User: The target is a Lactococcus type II toxin-antitoxin system RelE/ParE family toxin.

Target sequence: MNNVRLSTKAARDLERLRDFLYYQTRSRQVLRKFDREFENAKDSISKNPSGYPLLEHNKKIRKKYQWKYWYFFIDYSDEVVIQRIFHESENWLNNLE

Starting minibinder: MTPAQEKALLSIFYDAIERAGDKELAQIARNMMASGVPAYRGFLRSIKTRSQLERLARVLDAEPEDFVN

Folding the sequences together gives this model.
Amino acid sequence: MNNVRLSTKAARDLERLRDFLYYQTRSRQVLRKFDREFENAKDSISKNPSGYPLLEHNKKIRKKYQWKYWYFFIDYSDEVVIQRIFHESENWLNNLE
Amino acid sequence: MTPAQEKALLSIFYDAIERAGDKELAQIARNMMASGVPAYRGFLRSIKTRSQLERLARVLDAEPEDFVN
Repeated sequence: MNNVRLSTKAARDLERLRDFLYYQTRSRQVLRKFDREFENAKDSISKNPSGYPLLEHNKKIRKKYQWKYWYFFIDYSDEVVIQRIFHESENWLNNLE
Repeated sequence: MTPAQEKALLSIFYDAIERAGDKELAQIARNMMASGVPAYRGFLRSIKTRSQLERLARVLDAEPEDFVN
């Protein structure tokens, strides 16, 4: 099991995405689903970070799809850091640093 | 919202409605995902009765008033 944490930008992404979901849906159930799927994504990344594909344009960054969202992360030797989180409909390629 | 965002939000609602077993609301959502422009807002506008509104709110753990204007 690898330690997984969020970068400052990923933490901001998470809050932005959660706020959008609640603002648009007013649904506590949707928020619970989002939070649950975020934890599932972290768990999957923690168990096998090298099992997810590298980006063609940045060979350090890997991507994982989990329930409507992409999780972009780097697998460092002593931890895994989620760099960004985007909804599947967002233009994430232009928004990756 | 973009059309893709509309469909994504409605798909999220559909998943919850299907899991709750509300066949009527699920069919309305399915119809709007297939042909609605805008899909999400079109789904909300298709909720016409108090019973539908209250069931939707119950499924989504939300307030009925949040879906009315």

Reply: All the structures and binding changes discussed here come from computation, not measurement.

User: Following L60W, how does the binder compare with the starting design?

Reply: Binder L60, in helix 4, rests against target S27, and its backbone hydrogen-bonds to S27, R28 and Q29. The variant is predicted to bind far worse. It has no reliable pose, perhaps because tryptophan is too bulky where the backbones meet.

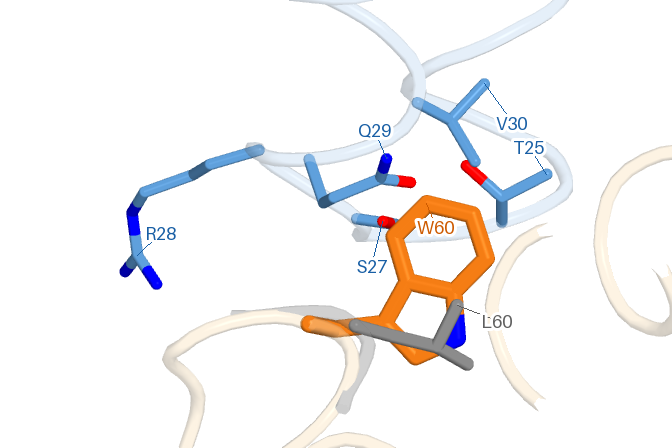
L60W overlaid on the earlier pose, with the old side chain gray, the new one orange, and target S27, R28 and Q29 blue. Dashes in these pictures mark polar contacts in a single prediction; the text goes by what most predictions agree on, which may be fewer bonds.

User: How would binding shift with Q5R?

Reply: Binder Q5, in helix 1, only grazes target F20 and S89. Predicted binding weakens sharply. No dependable pose emerges, which such light contacts do not explain.

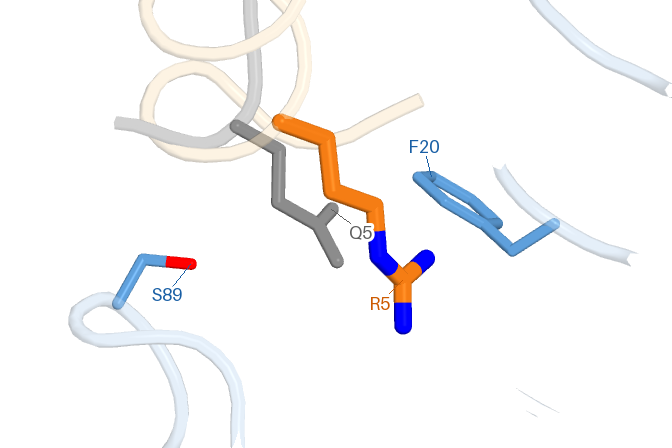
Q5R overlaid on the earlier pose, beside target F20 and S89.

User: Evaluate the effect of R19E on affinity.

Reply: Binder R19, in helix 1, sits near another positive charge, target K33. Predicted affinity rises greatly, making this variant the incumbent, the design to build on. E19 brushes target Q29, and binder D15 gains a hydrogen bond to target W67. Relief of charge repulsion is the likely cause.

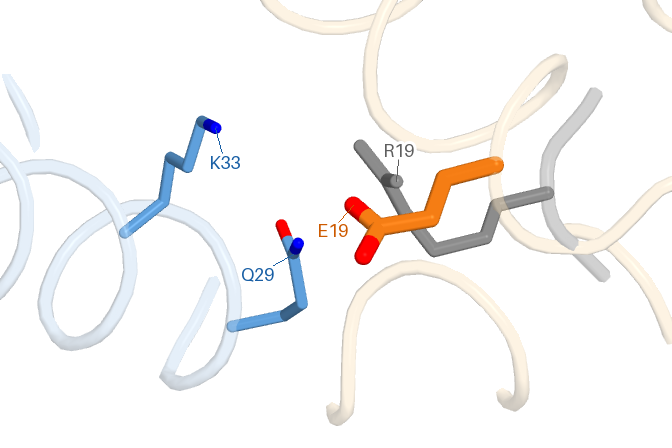
R19E with target Q29 and K33.

User: Which binds more tightly, the F13W variant or the incumbent?

Reply: Binder F13, in helix 1, lies against target T25 and V30. The incumbent is predicted to be much tighter. W13 hydrogen-bonds to the T25 backbone but leaves V30. Despite gains elsewhere, binder Q5 and L9 come off target F20, suggesting that the larger ring displaces the helix.

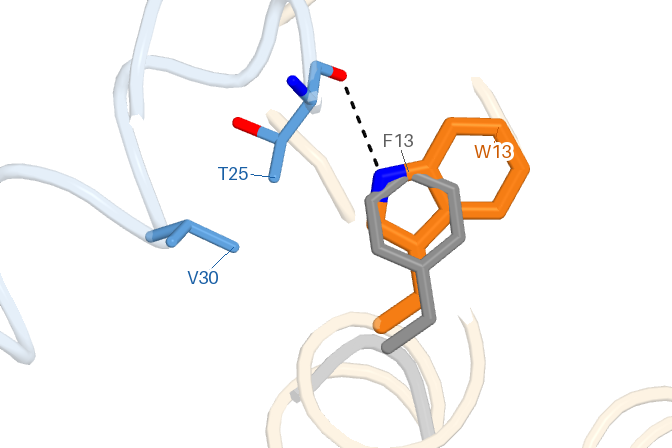
F13W with target T25 and V30.

User: Would ordering D61Q give me a better binder?

Reply: Binder loop residue D61 forms salt bridges with target R28 and R32, touches Q29 and bonds to R28 through its backbone. No, expect a far worse binder. The variant cannot be placed reliably, probably because neutral glutamine cannot balance the arginines' charge.

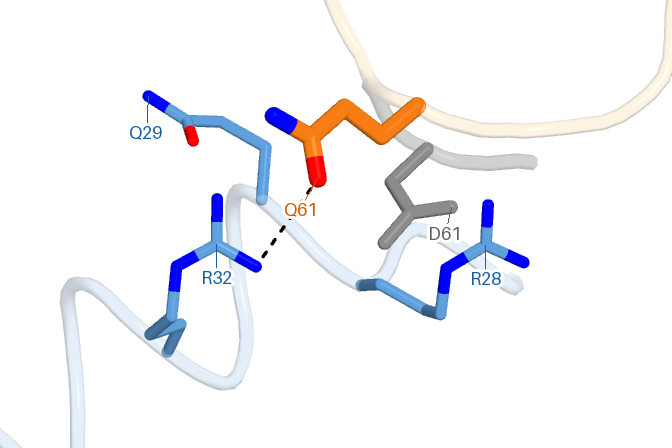
D61Q with target R28, Q29 and R32.

User: After I12Y/A16K/D61L, how does binding compare with the incumbent's?

Reply: In binder helix 1, I12 nestles against target V30, W67 and K68, and A16 skims target Q29; D61 holds the target arginines. Predicted binding is worse. The pose changes: Y12 meets target D19, F20 and Y23, K16 pairs with target D19, and L61 contacts target R12, E15 and R16. Losing the old anchors may drive the move, though no substitution is isolated.

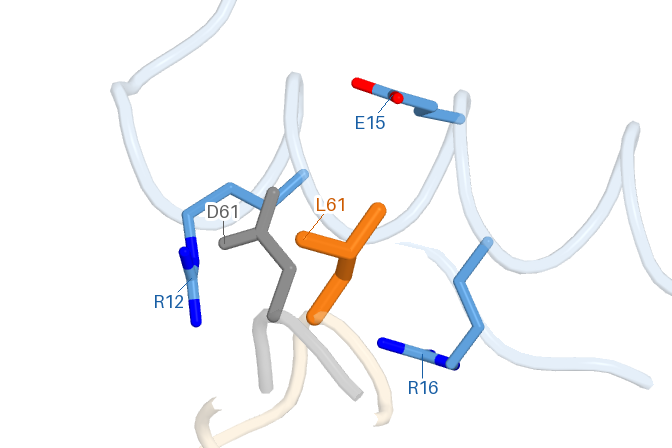
D61L near target R12, E15 and R16, with the old binder overlaid on the new pose.

User: What shift in binding would A8L/D61A bring?

Reply: Binder A8, in helix 1, contacts target H87, while D61 bridges target R28 and R32. Binding is expected to weaken greatly. L8 additionally reaches target K68, but A61 keeps only its backbone-to-backbone bond with R28, and binder E63 loses its R28 salt bridge. The missing charge pairs plausibly outweigh the added packing.

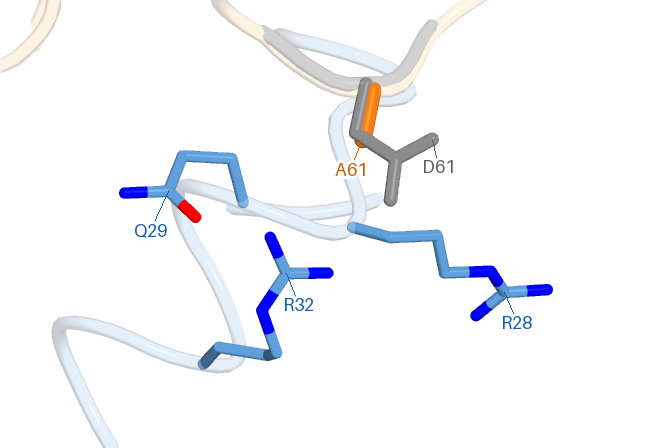
D61A with target R28, Q29 and R32.

User: Assess what M1D/A8T/L60Y does to affinity.

Reply: Binder M1 touches target Q24, A8 meets target H87, and the L60 backbone bonds to target S27 through Q29. Computed affinity falls steeply. There is no trustworthy pose; tyrosine may crowd the site like tryptophan, but the other substitutions could contribute.

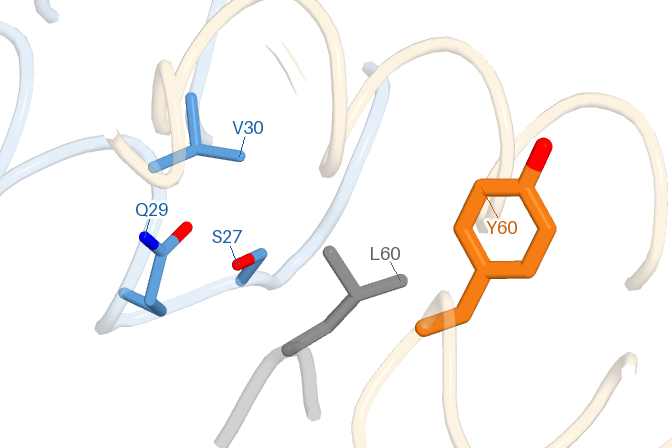
L60Y overlaid on the earlier pose, beside target S27, Q29 and V30.

User: Between Y40F/D66F and the incumbent, which binds more tightly?

Reply: Binder Y40, in helix 3, hydrogen-bonds to the target Q24 backbone, and D66, in helix 5, leans on target R26. The predictions strongly favor the incumbent. F40 only grazes target Q24 and T25, while F66 spreads over Q24 through R26. That packing may not repay losing a hydroxyl and a negative charge beside arginine.

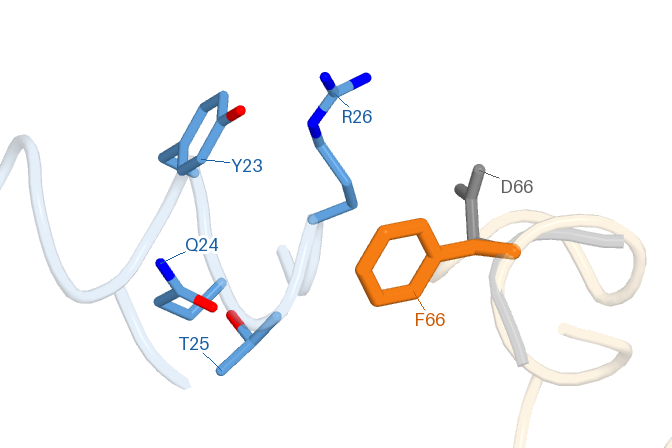
D66F with target Q24, T25 and R26.

User: Would I get a better binder by ordering I12L?

Reply: Binder I12 sits against target V30, W67 and K68. No, it is predicted to be much worse. L12 keeps the same partners, so the contacts do not explain this; isoleucine's branching near the backbone may fit better.

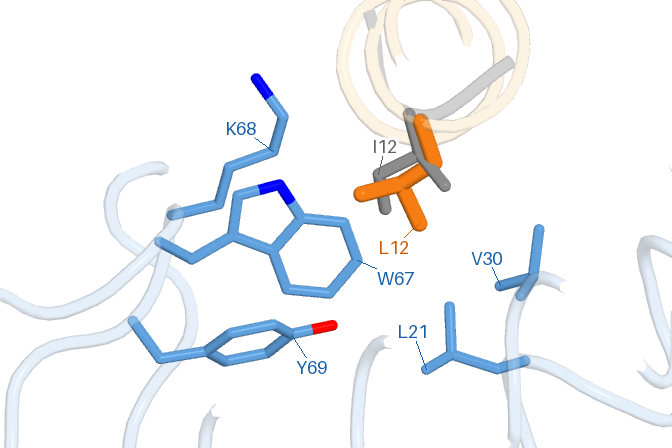
I12L with target V30, W67 and K68.

User: With L60F, how does the binder compare with the incumbent?

Reply: Binder L60 makes backbone hydrogen bonds to target S27, R28 and Q29. Modelled binding is far worse. No convincing pose appears, suggesting that hydrophobicity without leucine's shape is insufficient.

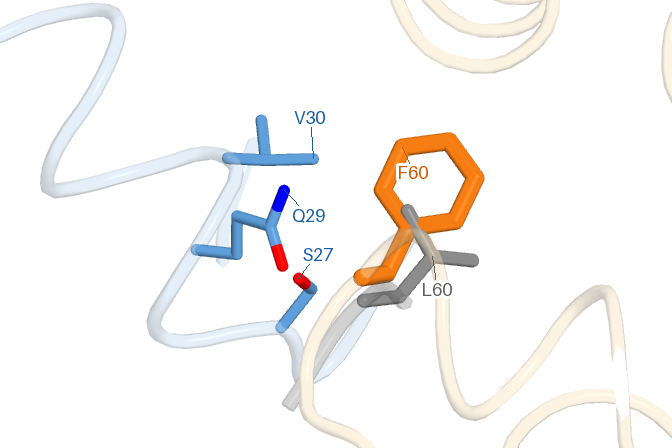
L60F with target S27, Q29 and V30.

User: How would binding respond to A8G/F67L?

Reply: Binder A8 rests on target H87, and F67, in helix 5, skims target T25. Binding is predicted to strengthen, so both substitutions join the incumbent. G8 eases off H87, and L67 still skims T25. Binder M1 gains target F20, and E19 forms a salt bridge with target K33. Smaller side chains may let the binder settle, but neither can be credited alone.

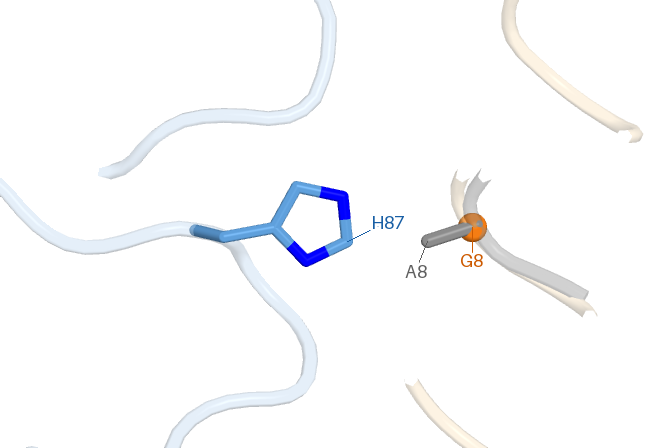
A8G with target H87.

User: Evaluate M1F/L60Q/D61T for its effect on affinity.

Reply: Binder M1 covers target F20 and Q24, while L60 and D61 grip target S27 through Q29 and R32. Predicted affinity drops sharply. The pose is unresolved, plausibly because both the leucine and its neighboring charge are gone.

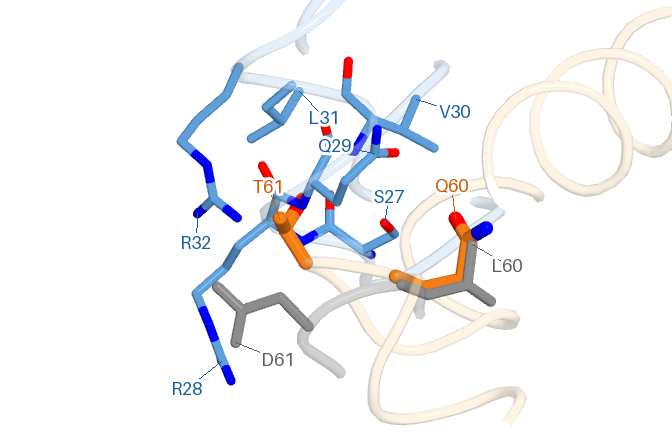
L60Q/D61T overlaid on the earlier pose, beside target S27, R28, Q29 and R32.

User: Which is the tighter binder, L60D or the incumbent?

Reply: Binder L60 lies on target S27, its backbone bonded to S27 through Q29. The incumbent is, by a wide predicted margin. The variant finds no reliable placement. Even near target arginines, this position seems to need a nonpolar side chain to hold its backbone in place.

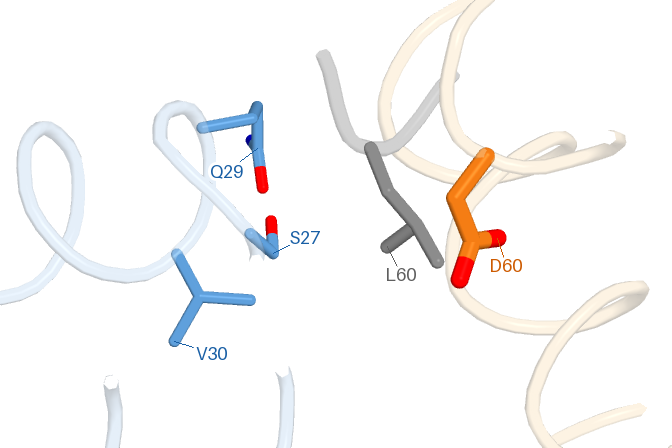
L60D overlaid on the earlier pose, beside target S27, Q29 and V30.

User: Would ordering I12L/E63K improve on what I have?

Reply: Binder I12 contacts target V30, W67 and K68, and loop residue E63 pairs with target R28. No, the prediction is a far worse binder. L12 retains its partners, while K63 has no lasting contact. Charge reversal probably hurts, although I12L was already costly alone.

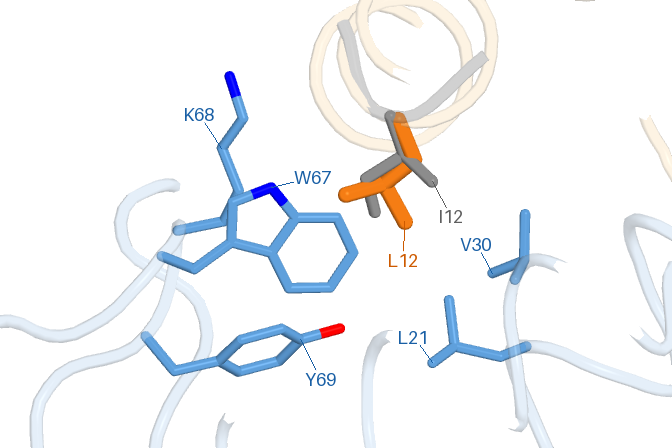
I12L with target V30, W67 and K68.

User: Following M1Y/L9Y/V59T, how does binding compare?

Reply: Binder M1 and helix 1 residue L9 share target F20 and Q24; V59, in helix 4, brushes target Q29. Predicted binding is far below the incumbent's. The placement is uncertain; the tyrosines might crowd their shared patch, but their effects are not isolated.

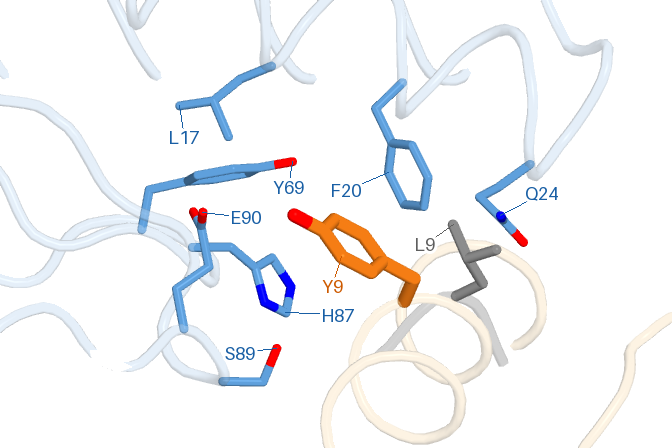
L9Y with target F20, Q24 and neighboring residues.

User: How would binding change if the binder took on L9N/E63V?

Reply: Binder L9 presses on target F20 and Q24, and E63 bridges to target R28. Expect binding to weaken greatly. N9 merely grazes target L21 and Q24, V63 makes no stable contact, and binder D15 loses target W67 and K68. Binder Q5 moves from target F20 to H87. Lost hydrophobic packing and charge pairing may both matter.

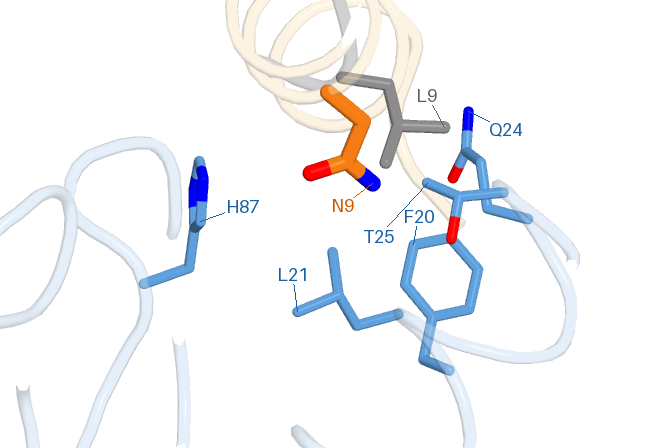
L9N with target F20, L21 and Q24.

User: What is the effect of A4E/F13V/M32I on affinity?

Reply: Binder A4, in helix 1, skims target S89, and F13 lies on target T25 and V30; M32, in binder helix 2, has no persistent contact. Predicted affinity increases, and this becomes the incumbent. E4 still skims S89, V13 only brushes T25, and I32 stays off the interface. Binder E19 trades target K33 for a hydrogen bond to Q29, and binder R41 replaces Y40 in bonding to target Q24. A smaller residue 13 may ease the fit, but the credit cannot be divided.

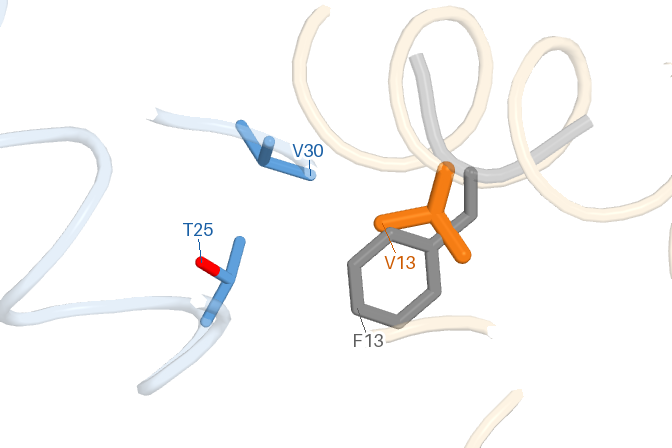
F13V with target T25 and V30.

User: Compare V59H/L60H with the incumbent: which binds more tightly?

Reply: Binder V59 lightly touches target Q29, while L60 rests on target S27 and bonds to S27 through Q29. The incumbent is predicted to bind far more tightly. The variant lacks a credible pose, consistent with a need for leucine at 60, though H59 may contribute.

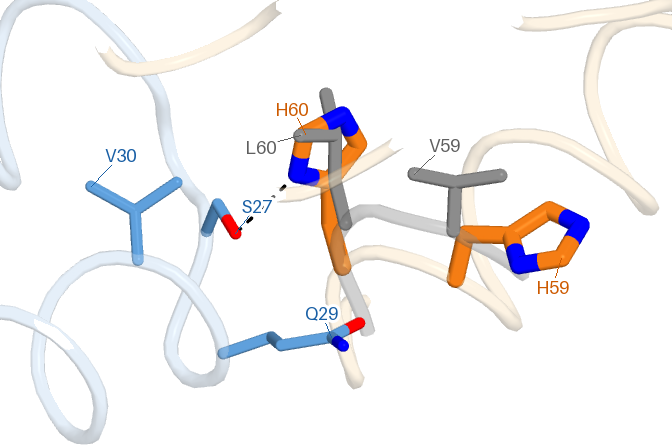
V59H/L60H with target S27, Q29 and V30.

User: Which design is best overall, and what does this target want?

Reply: The best carries A4E/A8G/F13V/R19E/M32I/F67L. It is predicted to bind far better than the start, with a confidently modelled interface.

Its sequence: MTPEQEKGLLSIVYDAIEEAGDKELAQIARNIMASGVPAYRGFLRSIKTRSQLERLARVLDAEPEDLVN

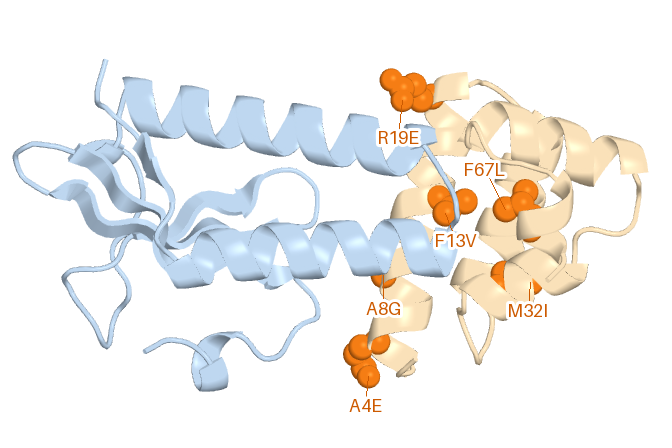
The final complex, with the target pale blue, the binder pale orange and side chains that differ from the start as orange spheres.

The predictions favor leucine at binder position 60, whose backbone meets target S27 through Q29, and acidic residues at 61, facing target R28 and R32, and 63, facing R28. Along helix 1, they favor nonpolar M1 and L9 against target F20 and Q24, and specifically isoleucine at 12 against target V30 and W67. Polar support comes from binder S11 and D15 at target K68, E19 at target Q29, R41 at target Q24 and D66 at target R26. Smaller residues at binder positions 8, 13 and 67 appear welcome, though only seen in combinations.

On the binder, the predictions argue against positive charge at 19, arginine at 5, leucine at 12, tryptophan at 13, aromatic or acidic residues at 60, and removing the charge at 61.